Target, a muconolactone isomerase domain-containing protein from the Bacteroidota/Chlorobiota group: MASPQLYMAELDLPVPFTQEFISLIPAQRLAIGKLMTAGAVLSISVAADRSKAWTIISAKSEEQAREIISKFPISNMIRYTLRPLFVHETVDMGLPKMSMN

Starting binder, an antibody Fv with heavy and light variable domains: VH: EVQLVESGGGVVQPGRSLRLSCAASGFTFSRFYMHWVRQAPGRGLEWVAVIDQGGEVTHYVDSVKGRFTISRDNSKNTLYLQMNSLRAEDTAVYFCASVEYDFYGIKEYWGQGTLVTVSS VL: DIQMTQSPSSLSASVGDRVTITCRASQSIRTILNWYQQKPGKAPNLLIFAASNLQSGVPSRFSGSGSGTEFTLTISSLQPEDFAAYYCLQARSHPYTFGQGTRLEIK

Predicted complex (target, then binder):
């Protein structure tokens, strides 16, 4: 019925990283991958200096978006803000996904 | 080229002091945790101490607390270990190691070690 | 302090063999366990971090597994250059502690 809303999550990553934080990264990658396959996460970007990450979340509400983030393996080691998006445009390339080795 | 070079080892009598140094080059020293790890001859590895990037947080193995002090001078790219009240059981090769954690892994570098012998 | 118990203490094996080394922690360290290789007269070298992640430049015949209190390092097809001592390290809580080591000898 109602279309899901898109939210930009801006995550503050705990730089400089600790061994505890990086020990969670394999699990975090798996969790994000499942969410991307399910369509709940549309993108993730990390700043070159590692201090910030941005992810676009498709959710029915801000509460649901927060619930998704609360289940991130790294959730207890980050702080974040959410901002609902009015417009989100990206290239619809139609190109085959490339292996970026 | 990344290098960590320990110095200051030698032969000393029990109860005496030594100061070890670890000179770093080829990487941004101030971004790394610094560790001392020791290995008694023919024995396994023992972690001794760590200091964080800013020199504010330190931790020690119980057997050296109160006797050893880890410190760093980021302007000189140098790590130190002040070893007081040395005991025979402190005899070991002392390695310095540097660690930086990144999103995709760990940067970890080791020195060659310096031998400390405590004997009467 | 968290105690790390490593087994076996020594091991002889032939080139091509599959080798398994085990570490047990006295309390949970989740996955915050590293494996190191040390050749005689040299500093240790990091092989595996966070229980199962291969360090850059380490051959793919090395692998790690485990969580909680029990961990294994596996060499799937032993090579002559793998003759060394192997150590686990827990870095979950201070003081960090190594296992006592495993000496691997190639027949």
């Amino acid at each position: 019925m109602a279309s899901p809303q898109l939210y930009m999550a801006e995550l503050d990553l705990p730089v400089p990283f600790t061994q505890e934080f990086i020990s969670l990264i394999p699990a975090q990658r798996l969790a994000i991958g499942k969410l991307m396959t399910a369509g709940a996460v549309l993108s993730i970007s990390v700043a070159a200096d590692r201090s910030k990450a941005w992810t676009i979340i498709s959710a029915k509400s801000e509460e649901q978006a927060r619930e998704i983030i609360s289940k991130f393996p790294i959730s207890n080691m980050i702080r974040y803000t959410l901002r609902p998006l009015f417009v989100h445009e990206t290239v619809d390339m139609g190109l085959p996904k490339m292996s970026m080795n | 080229e990344v290098q960590l070079v320990e110095s200051g080892g030698g032969v000393v009598q029990p109860g005496r002091s030594l100061r070890l140094s670890c000179a770093a080059s080829g990487f941004t020293f101030s971004r790394f945790y610094m560790h001392w790890v020791r290995q008694a001859p023919g024995r396994g590895l023992e972690w001794v101490a760590v200091i964080d990037q800013g020199g504010e947080v330190t931790h020690y193995v119980d057997s050296v607390k109160g006797r050893f002090t880890i410190s760093r001078d980021n302007s000189k790219n140098t790590l130190y270990l002040q070893m007081n009240s040395l005991r025979a059981e402190d005899t070991a090769v002392y390695f310095c190691a540097s660690v930086e954690y990144d999103f995709y892994g760990i940067k970890e570098y080791w020195g060659q070690g310096t031998l400390v012998t405590v004997s009467s | 302090d968290i105690q790390m118990t490593q087994s076996p203490s020594s091991l002889s094996a032939s080139v091509g063999d599959r080798v398994t080394i085990t570490c047990r922690a006295s309390q949970s360290i989740r996955t915050i366990l590293n494996w190191y290789q040390q050749k005689p007269g040299k500093a240790p070298n990091l092989l595996i971090f966070a229980a199962s992640n291969l360090q850059s430049g380490v051959p793919s015949r090395f692998s790690g597994s485990g969580s909680g209190t029990e961990f294994t390092l596996t060499i799937s097809s032993l090579q002559p250059e793998d003759f060394a001592a192997y150590y686990c390290l827990q870095a979950r809580s201070h003081p960090y502690t190594f296992g006592q080591g495993t000496r691997l000898e190639i027949k």

Residues are numbered sequentially along each chain, without an antibody numbering scheme. Binder residues are marked heavy or light, and all others belong to the target. Every structure here is modelled, so every effect on binding is a prediction, not a measurement.

The site centres on target loop residues P16, F17 and T18 and the helical stretch from Q19 to P26, with L13, V46 and R50 nearby. In the starting model, CDR-H3 lays heavy Y101, F103 and I106 against this surface, and heavy D102 pairs with R50. The light chain meets the helix. Each step changes the incumbent, the best design so far.

## Step 1: light R30D

Q: Is predicted binding lower or higher after light R30D?

A: Higher. Light R30, in CDR-L1, forms a salt bridge with target E20, whereas the aspartate makes no lasting contact with the target. Giving up a favorable charge pair would normally cost something, so the contacts do not explain the gain. An exposed salt bridge may simply be worth little when water can satisfy both partners. The change is carried forward into the new incumbent.

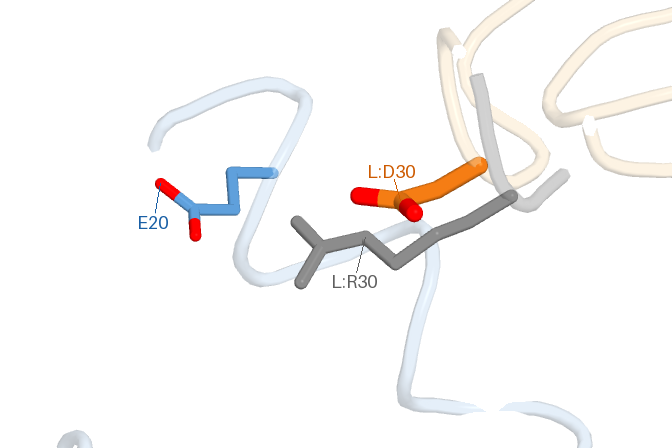
Light R30D near target E20, with the old side chain gray, the new one orange and the target's residues blue. These views use one predicted model apiece and draw its polar contacts as dashes; the text counts only contacts that most of the models share.

## Step 2: light A91G

Q: With light A91G, would the binder be expected to hold the target more firmly?

A: No, far less firmly. This CDR-L3 position only grazes target Q19, whether it is alanine or glycine, so direct contact says little about the loss. Glycine removes a methyl group and frees the backbone, which may loosen the loop beside Q19. Light A91 stays.

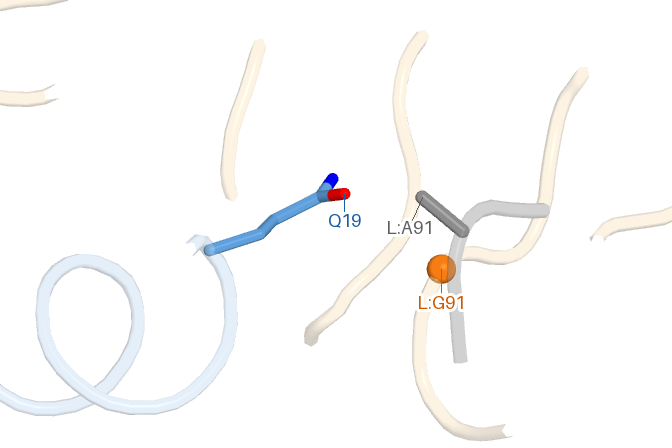
Light A91G beside target Q19.

## Step 3: heavy Y33F

Q: How would you classify predicted binding after heavy Y33F: increased, decreased or unchanged?

A: Decreased, by a wide margin. Heavy Y33, in CDR-H1, brushes target F17 and T18, while phenylalanine brushes only F17. The two side chains differ by just a hydroxyl, which suggests that this polar tip matters more than such light contact implies. The incumbent keeps its tyrosine.

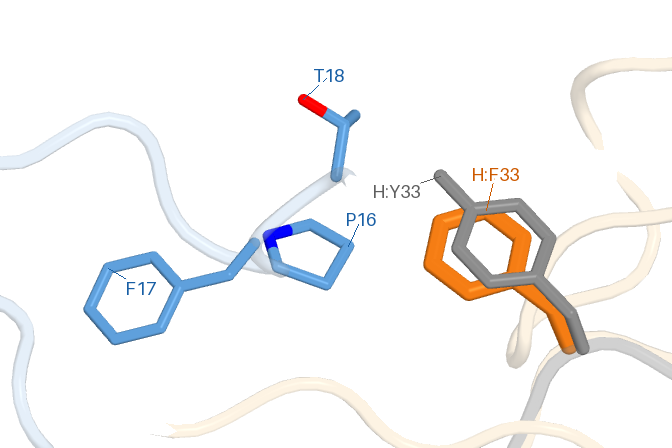
Heavy Y33F with target P16, F17 and T18.

## Step 4: light N34S

Q: Light N34S: keep or toss, going by predicted binding?

A: Toss; it worsens. Light N34, in CDR-L1, hydrogen-bonds to target Q19. Serine is polar too, but it is shorter and makes only glancing contact. Elsewhere, a backbone hydrogen bond between heavy F103 and target R29 disappears. The likely lesson is that a partner for Q19 needs reach as well as polarity.

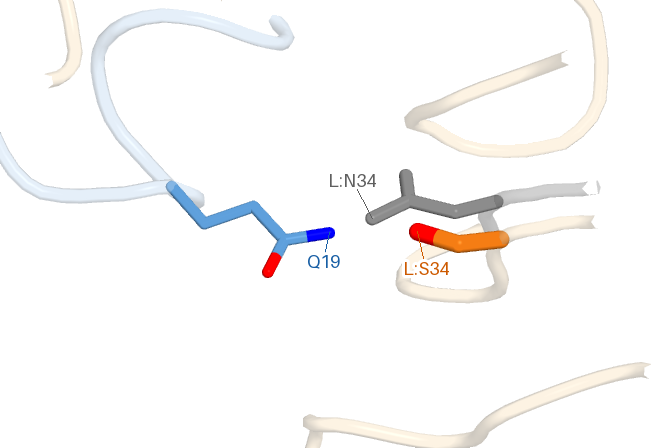
Light N34S next to target Q19.

## Step 5: heavy Y101L

Q: Suppose we can only afford variants predicted to improve binding. Does heavy Y101L qualify?

A: It doesn't; computed binding drops sharply. Heavy Y101, in CDR-H3, rests against target F17, T18, Q19 and I22. Leucine reaches the same residues, although the framework residue light F49 loses its contact with I22. Touching the same neighbours need not mean fitting them equally well, and a branched side chain probably fills this space less well than a broad, flat ring.

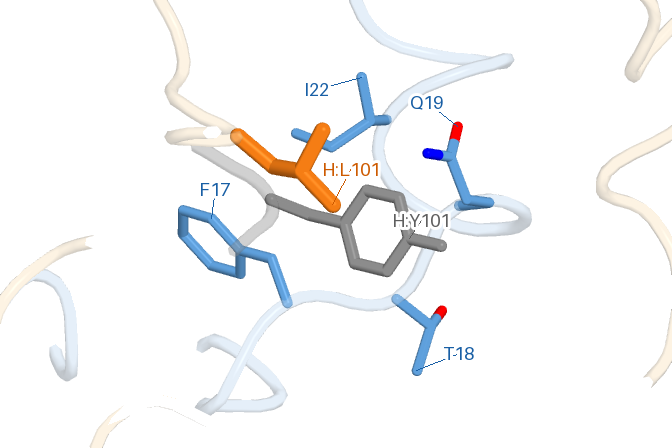
Heavy Y101L among target F17, T18, Q19 and I22.

## Step 6: light N34D

Q: Does light N34D leave predicted binding lower or higher?

A: Much lower. The incumbent's asparagine hydrogen-bonds to target Q19, but the aspartate variant cannot be placed reliably on the target, so its contacts are unknown. Aspartate has nearly the same shape as asparagine, yet it carries a negative charge and lacks a hydrogen-bond donor. Either could be costly in a sheltered spot facing Q19.

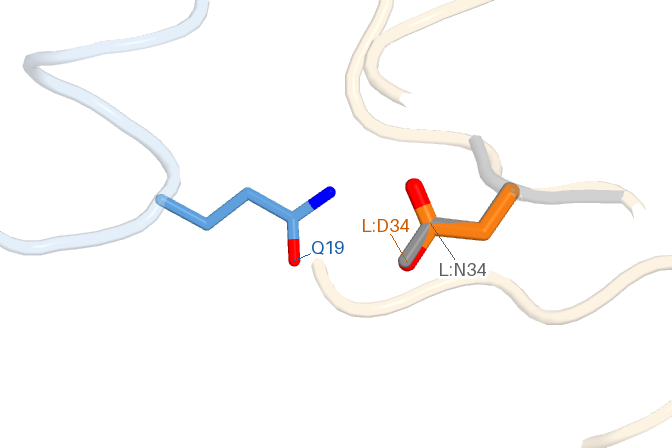
Light N34D near target Q19, with the variant laid onto the earlier design's pose.

## Step 7: heavy Q53V

Q: Had we made heavy Q53V, would the modelled grip on the target be firmer?

A: No, weaker. Heavy Q53, in CDR-H2, leans against target P16. Valine does the same, and heavy Y33 gains a contact with P16 as well. A hydrophobic side chain next to a proline ring looks sensible, and the contacts do not account for the decline. The incumbent stands.

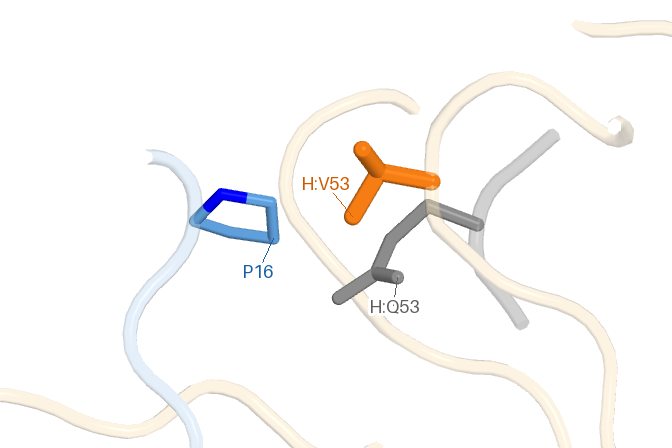
Heavy Q53V against target P16.

## Step 8: heavy Y33W

Q: Is predicted binding increased, decreased or unchanged by heavy Y33W?

A: Greatly decreased. Tyrosine sits lightly against target F17 and T18, while tryptophan leaves the model without a trustworthy binding arrangement. Tryptophan is aromatic and can donate a hydrogen bond, but it is bulkier and holds its donor in a different place. Together with the phenylalanine result, this suggests that an aromatic ring alone is not enough.

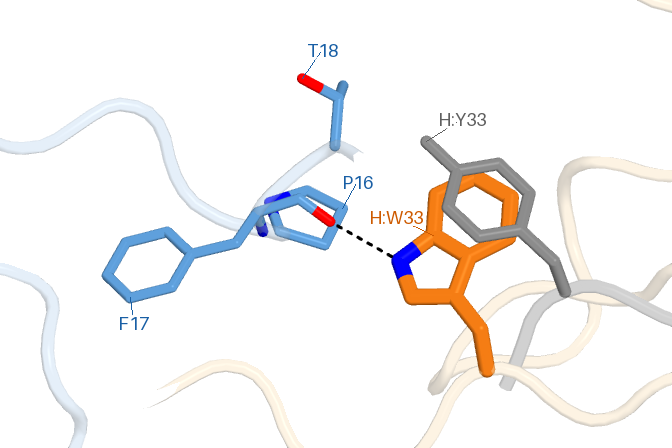
Heavy Y33W with target P16, F17 and T18.

## Step 9: heavy Y33D

Q: On predicted binding, do we keep or toss heavy Y33D?

A: Toss; it becomes far worse. Again the complex is too uncertain to show what replaces tyrosine's light contact with target F17 and T18. Aspartate offers polarity, but it is short, charged and has no ring. Polarity alone seems no more sufficient here than aromaticity alone.

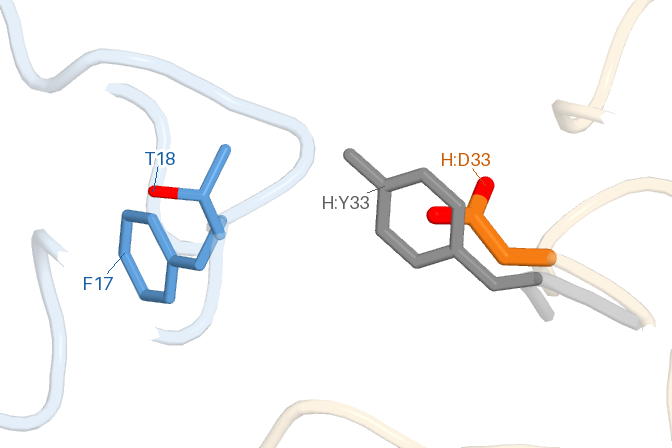
Heavy Y33D near target F17 and T18, with the variant laid onto the earlier design's pose.

## Step 10: heavy Y101H

Q: If only a predicted gain earns a place in the budget, does heavy Y101H get one?

A: It doesn't; expected binding falls steeply. Tyrosine spans target F17, T18, Q19 and I22, whereas the histidine variant settles into no dependable position. Histidine keeps a flat ring, but a smaller and more polar one. With leucine also faring poorly, the position appears to need both the size and the shape of tyrosine.

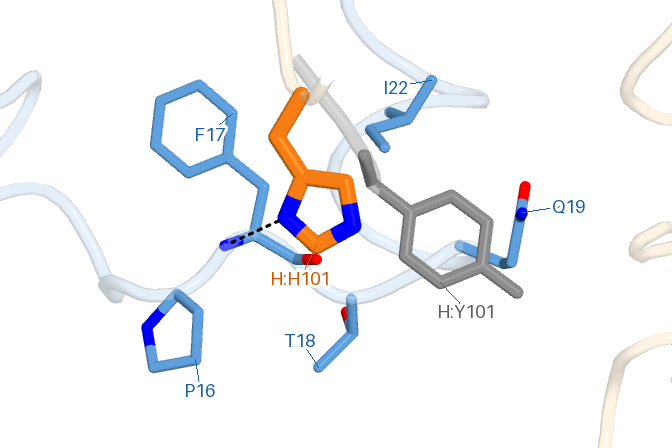
Heavy Y101H with target P16, F17, T18, Q19 and I22.

## Step 11: light N53F

Q: After light N53F, is computed binding lower or higher?

A: Far lower. Light N53, in CDR-L2, just skims target P26 at the edge of the site. A phenyl ring could in principle stack on that proline, but the model finds no convincing placement for this variant. The large hydrophobic group may crowd the helix or disturb its own loop, though that remains a guess. Light N53 stays.

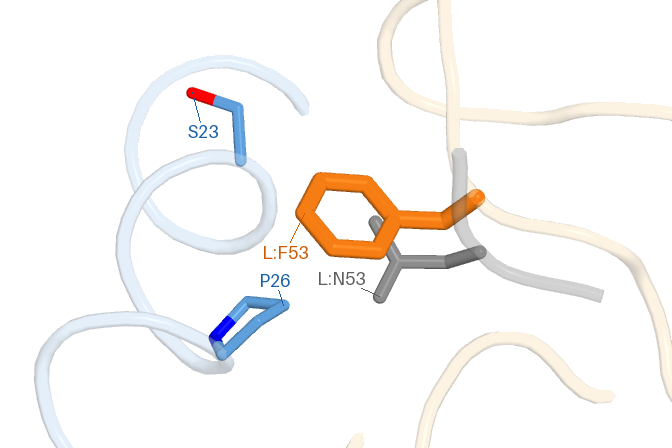
Light N53F near target S23 and P26.

## Step 12: heavy G105T

Q: Would heavy G105T give a binder that is predicted to hold on more firmly?

A: No, much less firmly. Heavy G105, in CDR-H3, has only a faint contact with target I22, and with threonine the binding arrangement becomes uncertain. Glycine allows backbone angles that a beta-branched residue strongly disfavors. It may therefore support the turn that presents heavy Y101, F103 and I106 to the target. The glycine is retained.

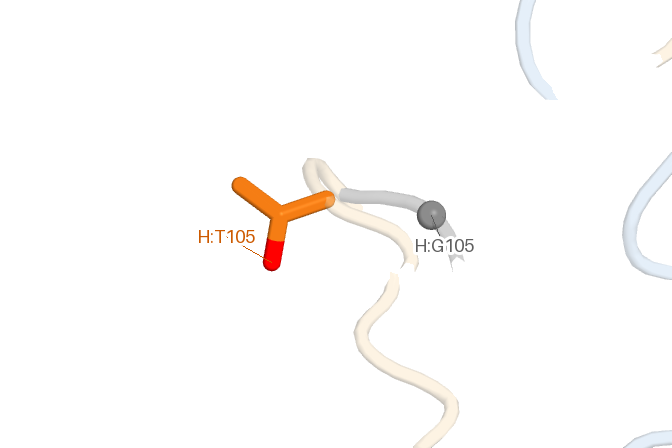
Heavy G105T, with no target residue close enough to be drawn.

## Step 13: light N34G

Q: Increased, decreased or unchanged: where does light N34G put predicted binding?

A: Decreased, and heavily. Glycine has no side chain with which to replace the hydrogen bond to target Q19, and the variant yields no reliable model of the complex. Serine, aspartate and glycine all fall short of asparagine, which points to a need for a neutral amide that can reach Q19.

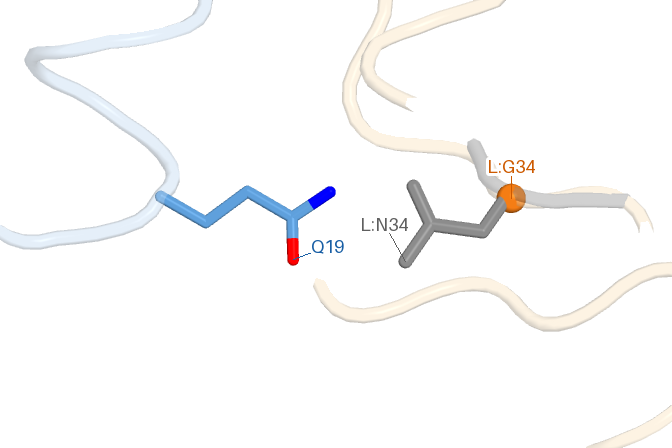
Light N34G near target Q19, with the variant laid onto the earlier design's pose.

## Step 14: heavy Q53P

Q: Heavy Q53P: does predicted binding say keep or toss?

A: Keep; it improves. Proline lies against target P16, as glutamine does, and the notable differences are elsewhere. Heavy Y33 now presses against P16 and hydrogen-bonds to the backbone of P16 and F17. Meanwhile, heavy F103 loses its contact with L13 and its backbone hydrogen bond to R29.

Proline's rigid ring plausibly shapes CDR-H2 so that heavy Y33 can seat against the target loop. Valine also brought that tyrosine against P16, but without the hydrogen bonds, so those bonds may make the difference. The new incumbent carries light R30D + heavy Q53P.

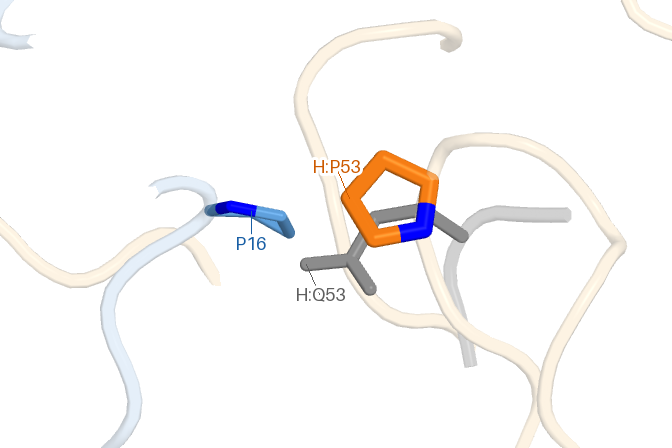
Heavy Q53P against target P16.

## Step 15: heavy Y101L

Q: We are still paying only for predicted improvements. Does heavy Y101L qualify on the new incumbent?

A: It doesn't; modelled binding goes down. Leucine again meets target F17, T18, Q19 and I22, and this time light A91 closes in on Q19. The setback is milder than in step 5, but its direction is the same. The tyrosine ring seems to be the better fit in both backgrounds, and it stays.

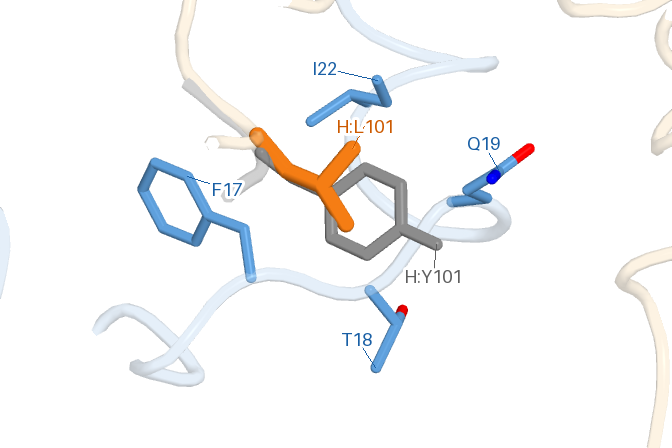
Heavy Y101L in the proline-bearing design, with target F17, T18, Q19 and I22.

## Step 16: heavy P53Y

Q: Is expected binding lower or higher with heavy P53Y?

A: Substantially lower. Tyrosine still contacts target P16, but heavy Y33 loses its hydrogen bond to the F17 backbone. Every residue tried at heavy 53 touches P16, so that contact alone cannot distinguish them. The result fits the idea that compact, rigid proline helps by positioning heavy Y33. The proline remains.

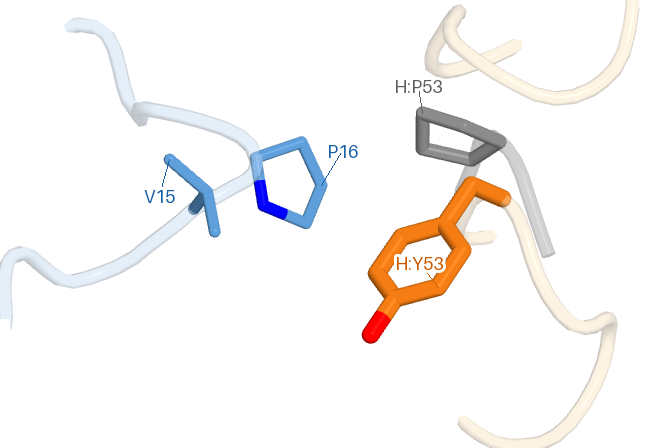
Heavy P53Y beside target V15 and P16.

## Step 17: heavy Y33L

Q: Had we made heavy Y33L, would the predicted hold on the target be firmer?

A: No, far weaker. In the incumbent, heavy Y33 rests on target P16 and hydrogen-bonds to the backbone of P16 and F17. Leucine does neither and merely grazes F17. Like phenylalanine, tryptophan and aspartate, it cannot offer a hydroxyl at the end of a ring, which is probably what this loop calls for. The incumbent is unchanged.

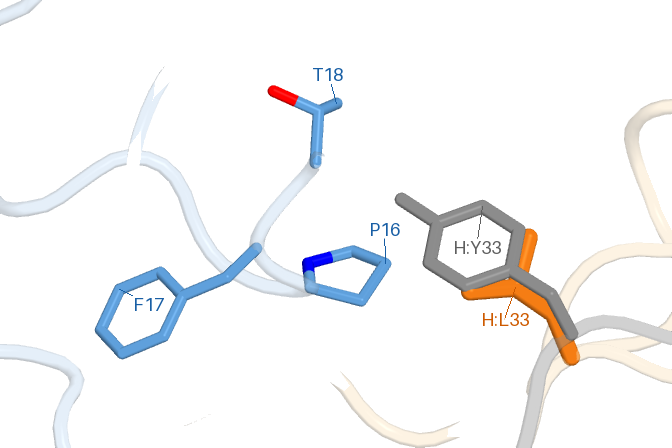
Heavy Y33L with target P16, F17 and T18.

## What this target wants

The best design overall is light R30D + heavy Q53P. Its predicted binding is far better than that of the starting design, although the modelled interface is only moderately confident.

Final sequence: VH: EVQLVESGGGVVQPGRSLRLSCAASGFTFSRFYMHWVRQAPGRGLEWVAVIDPGGEVTHYVDSVKGRFTISRDNSKNTLYLQMNSLRAEDTAVYFCASVEYDFYGIKEYWGQGTLVTVSS VL: DIQMTQSPSSLSASVGDRVTITCRASQSIDTILNWYQQKPGKAPNLLIFAASNLQSGVPSRFSGSGSGTEFTLTISSLQPEDFAAYYCLQARSHPYTFGQGTRLEIK

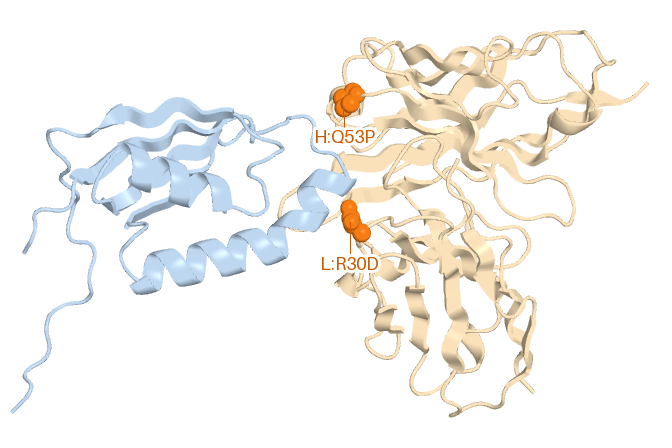
The whole final complex, with the target pale blue, the binder pale orange and the side chains that differ from the start as orange spheres.

The predictions favor tyrosine at heavy 33, to meet the backbone of target P16 and F17, with proline at heavy 53 beside P16. They favor another tyrosine at heavy 101, spread across F17, T18, Q19 and I22, and asparagine at light 34 as the hydrogen-bond partner of Q19. At light 30, aspartate is preferred to arginine, and in the final model target E20 pairs with light R92 instead.

Other contacts help carry the modelled interface, though no step tests them. Heavy D102 forms a salt bridge with R50, hydrophobic heavy F103 lies against F17, I25, V46 and R50, and heavy I106 covers I22. Light I32 meets Q19 and E20, and light A50 meets S23.

The predictions argue against replacing either tyrosine, even with another aromatic residue, and against shortening or charging light N34. They also disfavor valine or tyrosine at heavy 53, phenylalanine at light 53, glycine at light 91 and threonine at heavy 105. Those last three positions hardly touch the target, so sparse contact should not be taken as freedom to change a residue.